Nanobody edits against a DUF1858 domain-containing protein from Rhodobacterales

Target sequence: MRHEIDDPDLPLAELLRRWPGAIAPFLARRMICPGCPIAPFHTVRDACAEYDLDEDSFRAEIRAAAKLS

Starting nanobody (VHH): QLQLVETGGGLVKPGGSLRLSCVVSGFSSDDYWDAWVRQAPGKELEWVSDINADGTKTYYADSVKGRFTISTDNAKNTLYLQMSSLKPEDTAVYYCARVILGDEAIEAYWGQGTQVTVSS

Predicted starting complex, target first:
């Protein structure tokens, strides 16, 4: 079963446009924060690599947050 | 550059209400969404609510649903957060943010924050 939010090539900007609540796990880790002018990553995979996160676990958080709206 | 300025914070008793305003000025793309994010003392940043550019889609964290209302007045370039039934746990610095949806990267612009204190 294909899940659009889990597409590895989906740009993070588009992910957040379609599921704005998905920003919550990024905020919790200060990956996006006051004083952070530009996020240095383009995809969820890139963000996980930058912050040394387990991709499957982080995507689970993103999916959960996307349903809060 | 794009600037966001929050106002409306203050001291309020439990059960009270406040309205936060965020005035956005400067150059901005039309492809964005706006958010309220808060940080309580010693806590992580917590997403509160967001709204799309034309104001037709709104989202709320479970902790504030039914008590807070996000809205926008595009004629005044102003974002609002109406807070009702305030609780001590709502005490935090509240930031507004605009997230510009670019092709390659996320650009987030933040205000300086406004303090909300809910206390007897």
């Amino acid at each position: 079963m294909r899940h659009e939010i889990d597409d590895p090539d989906l740009p993070l900007a588009e992910l957040l446009r379609r599921w704005p609540g998905a920003i919550a796990p990024f905020l919790a880790r200060r990956m996006i924060c006051p004083g952070c002018p530009i996020a240095p990553f383009h995809t969820v995979r890139d963000a996980c690599a930058e912050y040394d996160l387990d991709e499957d676990s982080f995507r689970a958080e993103i999916r959960a947050a996307a349903k809060l709206s | 550059q794009l600037q966001l300025v929050e106002t409306g914070g203050g001291l309020v008793k439990p059960g009270g209400s406040l309205r936060l305003s965020c005035v956005v000025s400067g150059f901005s793309s039309d492809d964005y969404w706006d958010a309220w994010v808060r940080q309580a003392p010693g806590k992580e940043l917590e997403w509160v609510s967001d709204i799309n550019a034309d104001g037709t889609k709104t989202y709320y964290a479970d902790s504030v649903k039914g008590r807070f209302t996000i809205s926008t007045d595009n004629a005044k370039n102003t974002l609002y957060l109406q807070m009702s039934s305030l609780k001590p746990e709502d005490t935090a610095v509240y930031y507004c943010a605009r997230v510009i949806l670019g092709d390659e990267a996320i650009e987030a612009y933040w205000g300086q924050g406004t303090q909300v204190t809910v206390s007897s």

The site comprised a helical stretch of the target, from Leu12 to Ala28, and loop residues including Ile32, Cys33, Pro34 and His42. In the starting model, the binder's framework residues Val37, Leu45, Trp47 and Trp110 gathered around target Leu27, while CDR1 and CDR3 approached target Leu16. Residues are numbered sequentially along each chain, not by an antibody scheme. All structures and outcomes here were computed rather than measured. Each mutant was compared with the parent sequence, meaning the best design up to that point.

1. E104N left predicted binding about level with the parent sequence. This CDR3 position hydrogen-bonded to target His42 through its backbone with either Glu or Asn, which suggests that the side-chain charge mattered little. Glu104 stayed.

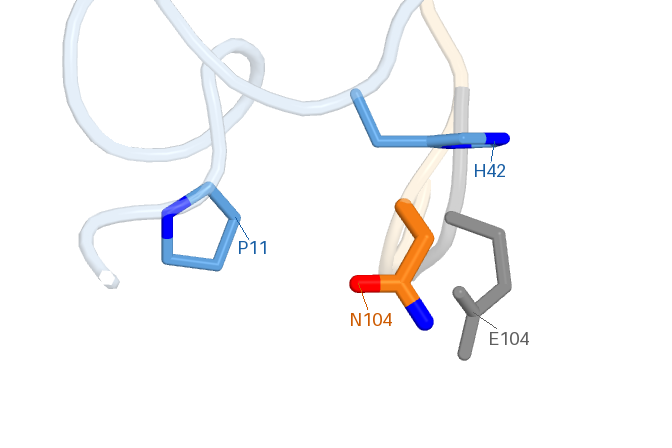
E104N beside target Pro11 and His42, with the old side chain in gray, the new one in orange and target residues in blue. Here and below, any dashes link polar atoms that lie close in one sampled model; the description keeps to bonds found in a majority of the models.

2. The W33Q mutant lost predicted affinity. In CDR1, Trp33 had hydrogen-bonded to the backbone of target Leu16 and rested against Leu16, Pro20 and Ile23. Gln kept the bond, but of the packing only Pro20 remained. The pose shifted, giving binder Tyr59 and Val99 new contacts while Leu45 lost target Leu27, Cys33 and Pro34. The hydrogen bond alone apparently could not replace the broad indole ring, and Trp33 was retained.

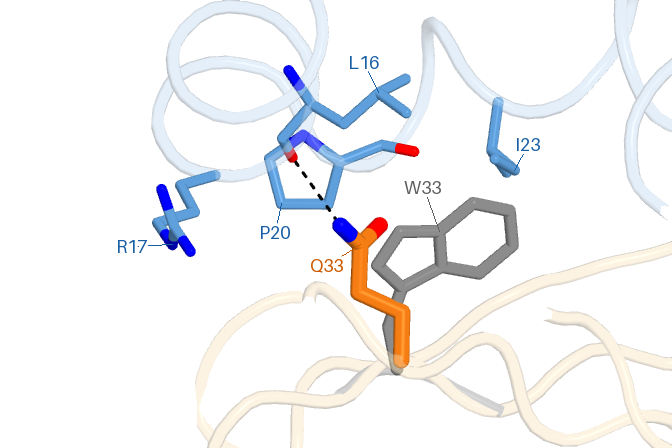
W33Q with target Leu16, Arg17, Pro20 and Ile23, the old binder laid onto the new pose.

3. G102W looked like a worse binder in the model and was dropped. Gly102 in CDR3 had only grazed target Ala13, and Trp merely brushed Arg17 and Pro40. Binder Val99 and Ile106 gained packing, but Leu45 again lost its contacts. The large ring may have disturbed the fit without finding a surface of its own.

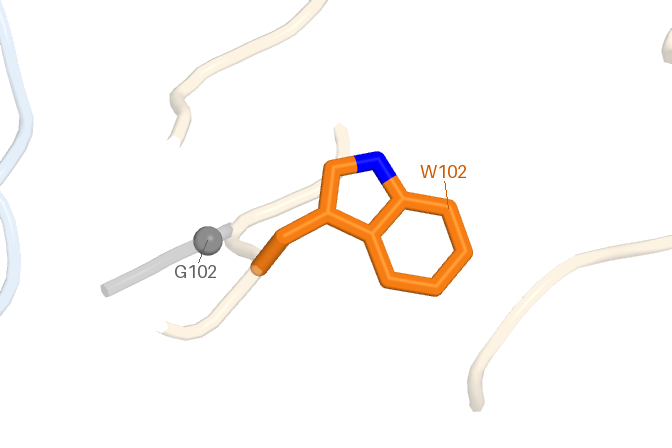
G102W, with the old binder laid onto the new pose.

4. In the modelled complex, V99I bound more favorably than the parent sequence. Val99 in CDR3 had scarcely reached target Ile23, whereas Ile, one carbon larger, packed against it, plausibly filling a hydrophobic gap. The backbone of binder Gly102 also gained a hydrogen bond to target Arg17, and binder Ile106 reached Ile32, although binder Asp50 eased off Pro20. The edit was carried forward.

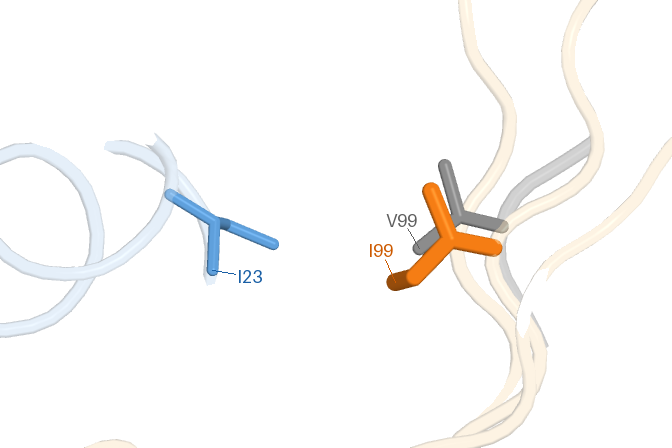
V99I beside target Ile23.

5. E104D was predicted to be a neutral change. In this parent sequence Glu104 only skimmed target Pro11, Leu12, Ala13 and His42, and the shorter Asp did the same. As with Asn, the side chain seemed to contribute little, and the edit was not kept.

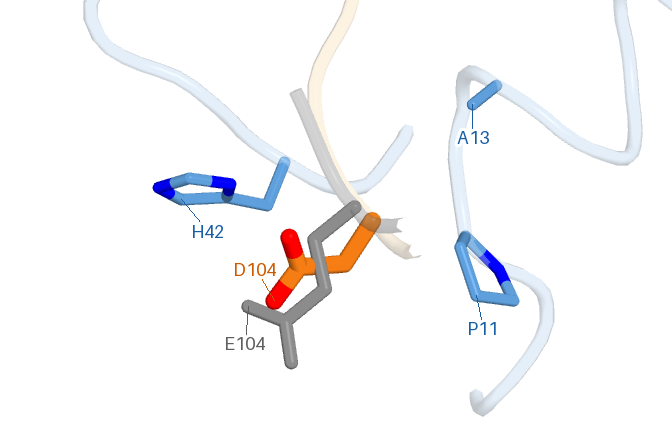
E104D with target Pro11, Ala13 and His42.

6. I106F raised predicted binding over the parent sequence. Ile106 in CDR3 had lain against target Ala13, Leu16 and Ile32. Phe met Leu12, Leu16 and Ile32, and binder Trp33 regained packing on Leu16. A larger, flat ring probably suited this cluster of aliphatic side chains better. Phe106 joined Ile99 in the parent sequence.

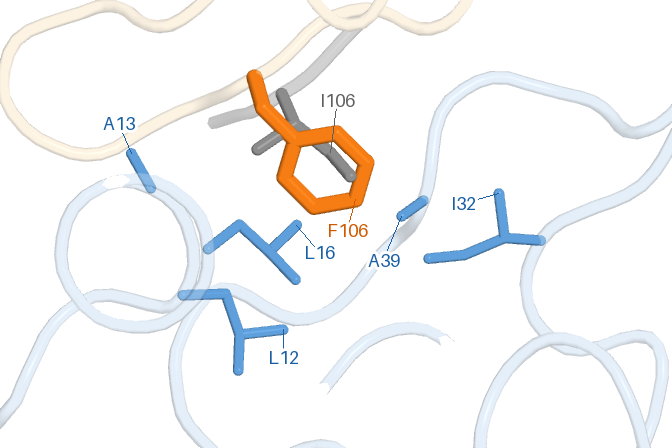
I106F among target Leu12, Ala13, Leu16, Ile32 and Ala39.

7. The D31E mutant was computed to lose affinity. Asp31 in CDR1 formed a salt bridge with target Arg17, and so did the longer Glu. The only lost contact lay elsewhere, between binder Leu45 and target Arg30, so the local contacts did not explain the decline. Asp31 stayed.

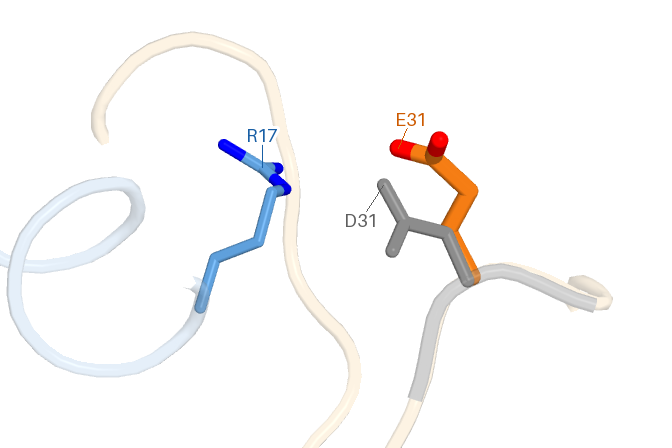
D31E beside target Arg17.

8. L101Y came out of the model as a worse binder and was set aside. Leu101 in CDR3 had packed against target Ala13 and Arg17. Tyr lay on Leu16 and Arg17 and hydrogen-bonded to the Leu16 backbone. Binder Trp33 switched its own bond from that backbone to Arg17's and lost its packing on Leu16 and Ile23. Tyr thus seemed to compete with Trp33, at a cost that a new contact between binder Phe106 and target Ala13 did not repay.

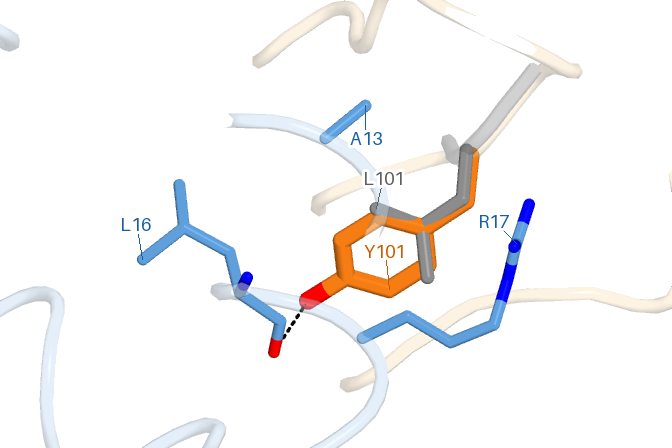
L101Y with target Ala13, Leu16 and Arg17.

9. In the computed complex, D50N bound about as favorably as the parent sequence. Asp and Asn at this CDR2 position both made only glancing contact with target Pro20 and Gly21, so removing the charge presumably changed little. Asp50 was retained.

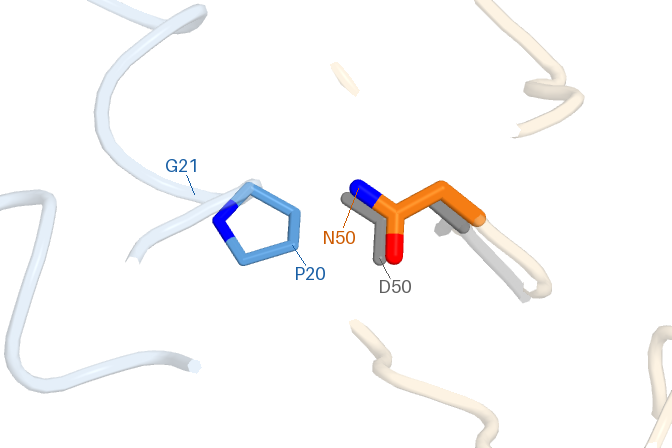
D50N near target Pro20 and Gly21.

10. W33I was predicted to weaken binding. Ile still touched target Leu16 and Pro20, but it missed Ile23 and had no side-chain donor for the Leu16 backbone. Binder Asp50 and Lys57 picked up contacts, while Glu44 lost target Ala28 and Leu45 lost Leu27 and Pro34. Together with W33Q, this suggested that the position needed both the reach and the hydrogen bond of Trp, which stayed.

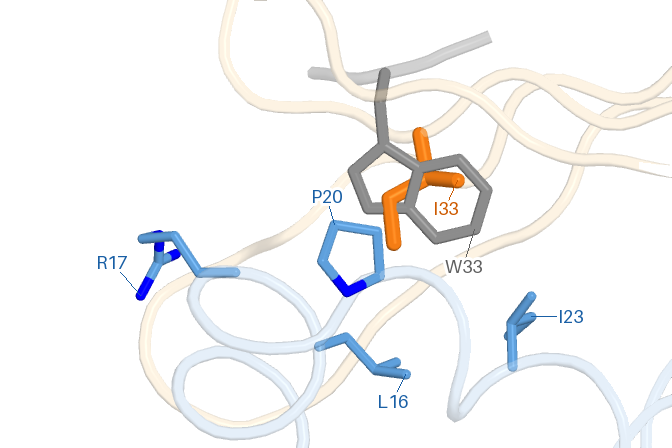
W33I with target Leu16, Arg17, Pro20 and Ile23.

11. D31K sent predicted binding far below that of the parent sequence. The mutant could not be placed reliably on the target, so its contacts were unknown. Lys replaced the acidic partner of target Arg17 with a positive charge, likely turning attraction into repulsion. The edit was discarded.

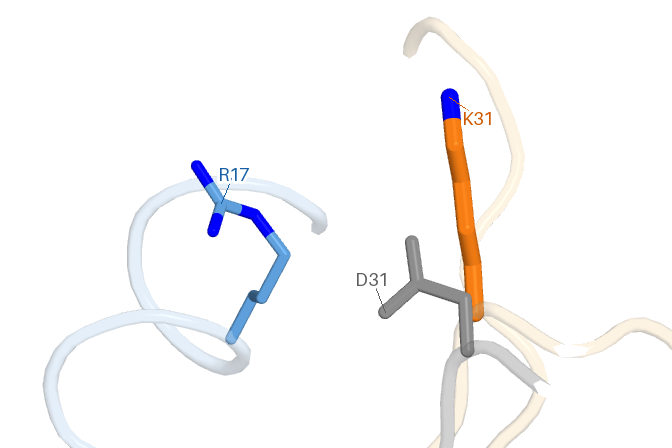
D31K shown with target Arg17.

12. The L101F mutant gained predicted affinity. Phe kept the contacts Leu had made with target Ala13 and Arg17 and added Leu16. Binder Phe106 also reached Ala13, while binder Glu104 lost a backbone-to-backbone hydrogen bond with that residue. Lacking the hydroxyl of Tyr, Phe apparently supplied a ring without drawing the Leu16 backbone away from binder Trp33. It entered the parent sequence.

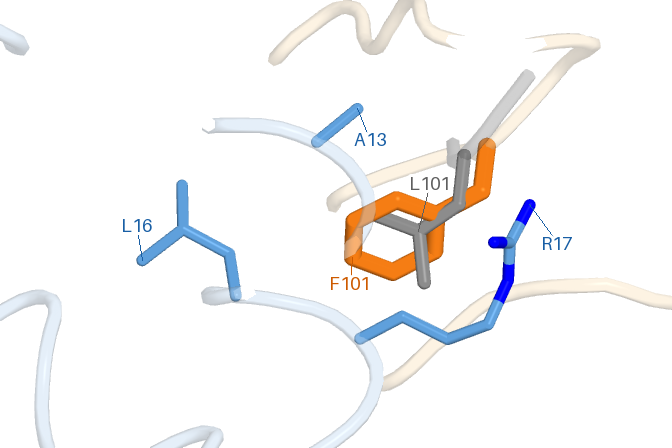
L101F against target Ala13, Leu16 and Arg17.

13. F101V looked like a far worse binder in the model and was rejected. No dependable pose emerged to compare with the parent's. The short, branched Val probably could not span target Ala13, Leu16 and Arg17 as Phe had.

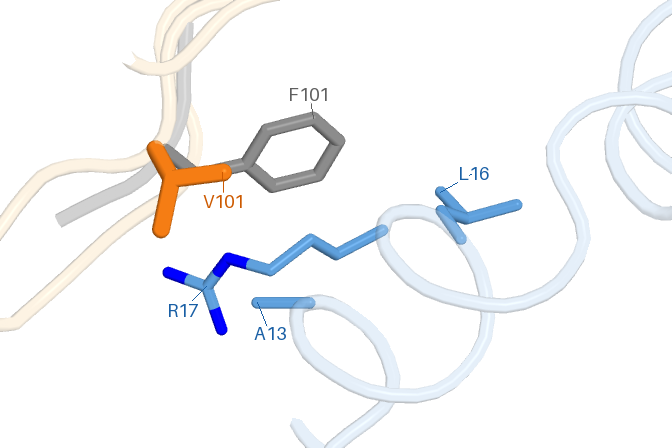
F101V with target Ala13, Leu16 and Arg17, the mutant laid onto the earlier design's pose.

14. In the modelled complex, F106M bound less favorably than the parent sequence. Phe106 had covered target Leu12, Ala13, Leu16 and Ile32, whereas Met held only Ala13 and Leu16. Since Ile had also done less well, the breadth of the ring seemed to matter beyond hydrophobicity alone. Phe106 stayed.

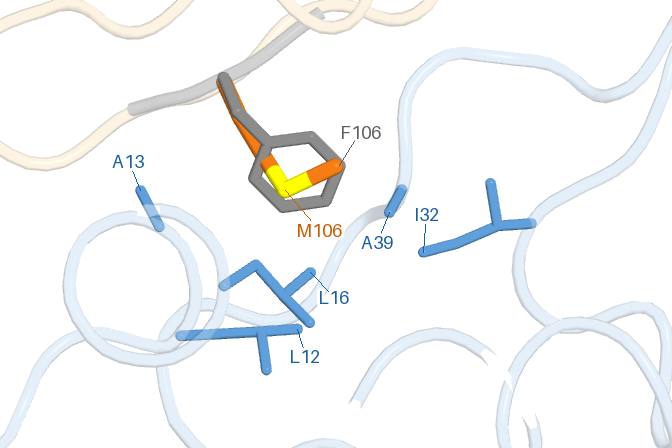
F106M among target Leu12, Ala13, Leu16, Ile32 and Ala39.

15. D103E was computed to be roughly neutral. Neither Asp nor Glu at this CDR3 position made lasting contact with the target, and the charge was unchanged, so there was probably little to gain or lose. The edit was not adopted.

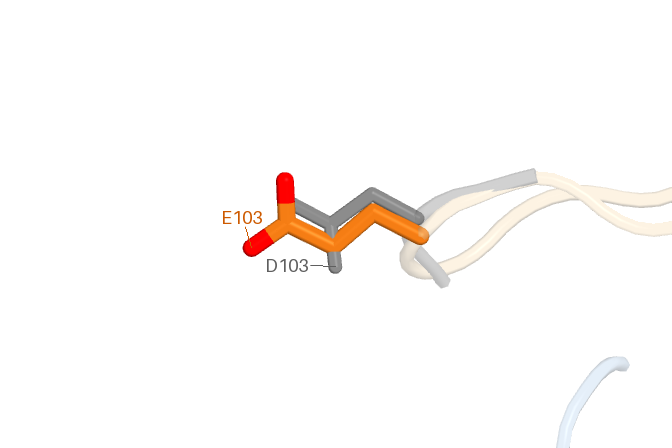
D103E on the binder.

16. F101W lowered predicted binding sharply. Trp touched the same target residues as Phe, namely Ala13, Leu16 and Arg17, but its neighbors suffered. Binder Trp33 lost its hydrogen bond to Leu16, Ile99 its packing on Ile23, and Gly102 its bond to Arg17. New contacts from binder Glu104 to target His42 and from Glu107 to Ile38 did not compensate. The indole was probably too bulky for the space, and Phe101 was retained.

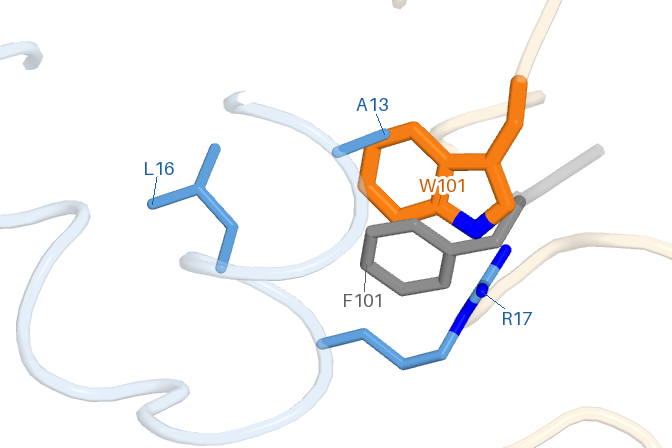
F101W with target Ala13, Leu16 and Arg17.

17. The G102S mutant roughly kept its predicted affinity. The backbone hydrogen bond from binder Gly102 to target Arg17 gave way to a faint contact, suggesting that this bond was dispensable. A small side chain seemed tolerable where Trp had not been, but it brought no gain, and Gly102 stayed.

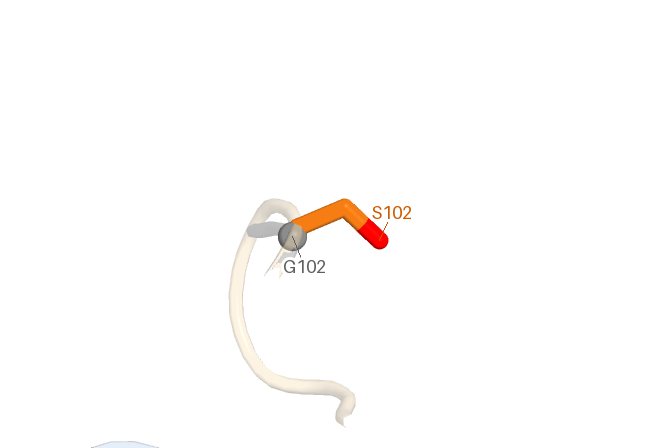
G102S on the binder.

The best design overall carried V99I, L101F and I106F, all in CDR3. It was predicted to bind far better than the starting nanobody, and its interface was modelled with confidence.

Final sequence: QLQLVETGGGLVKPGGSLRLSCVVSGFSSDDYWDAWVRQAPGKELEWVSDINADGTKTYYADSVKGRFTISTDNAKNTLYLQMSSLKPEDTAVYYCARIIFGDEAFEAYWGQGTQVTVSS

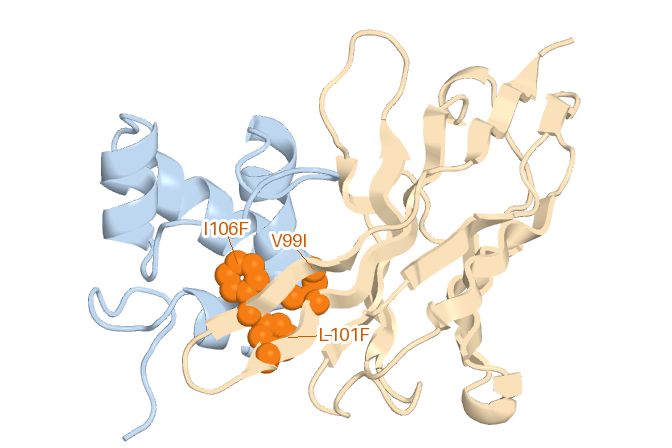
The final complex, with the target in pale blue, the binder in pale orange and the side chains that differ from the start as orange spheres.

Against this target, the predictions favored closely fitted hydrophobic side chains over Leu12, Ala13, Leu16, Ile23 and Ile32. On the binder, that meant Ile at 99 and Phe at both 101 and 106. They also favored Trp33, which combined packing with a hydrogen bond to the target backbone, and Asp31 opposite target Arg17. Binder Val37, Leu45, Trp47 and Trp110 covered the surface around target Ala24, Leu27 and Pro34, although no edit tested them.

The predictions disfavored replacing Trp33 with Gln or Ile, lengthening Asp31 or especially reversing its charge, and placing Trp at 102 or Met at 106. Position 101 was particularly selective: Val appeared too small, Trp too large and the hydroxyl of Tyr disruptive. Conservative edits at 50, 103 and 104, and Ser at 102, made little predicted difference.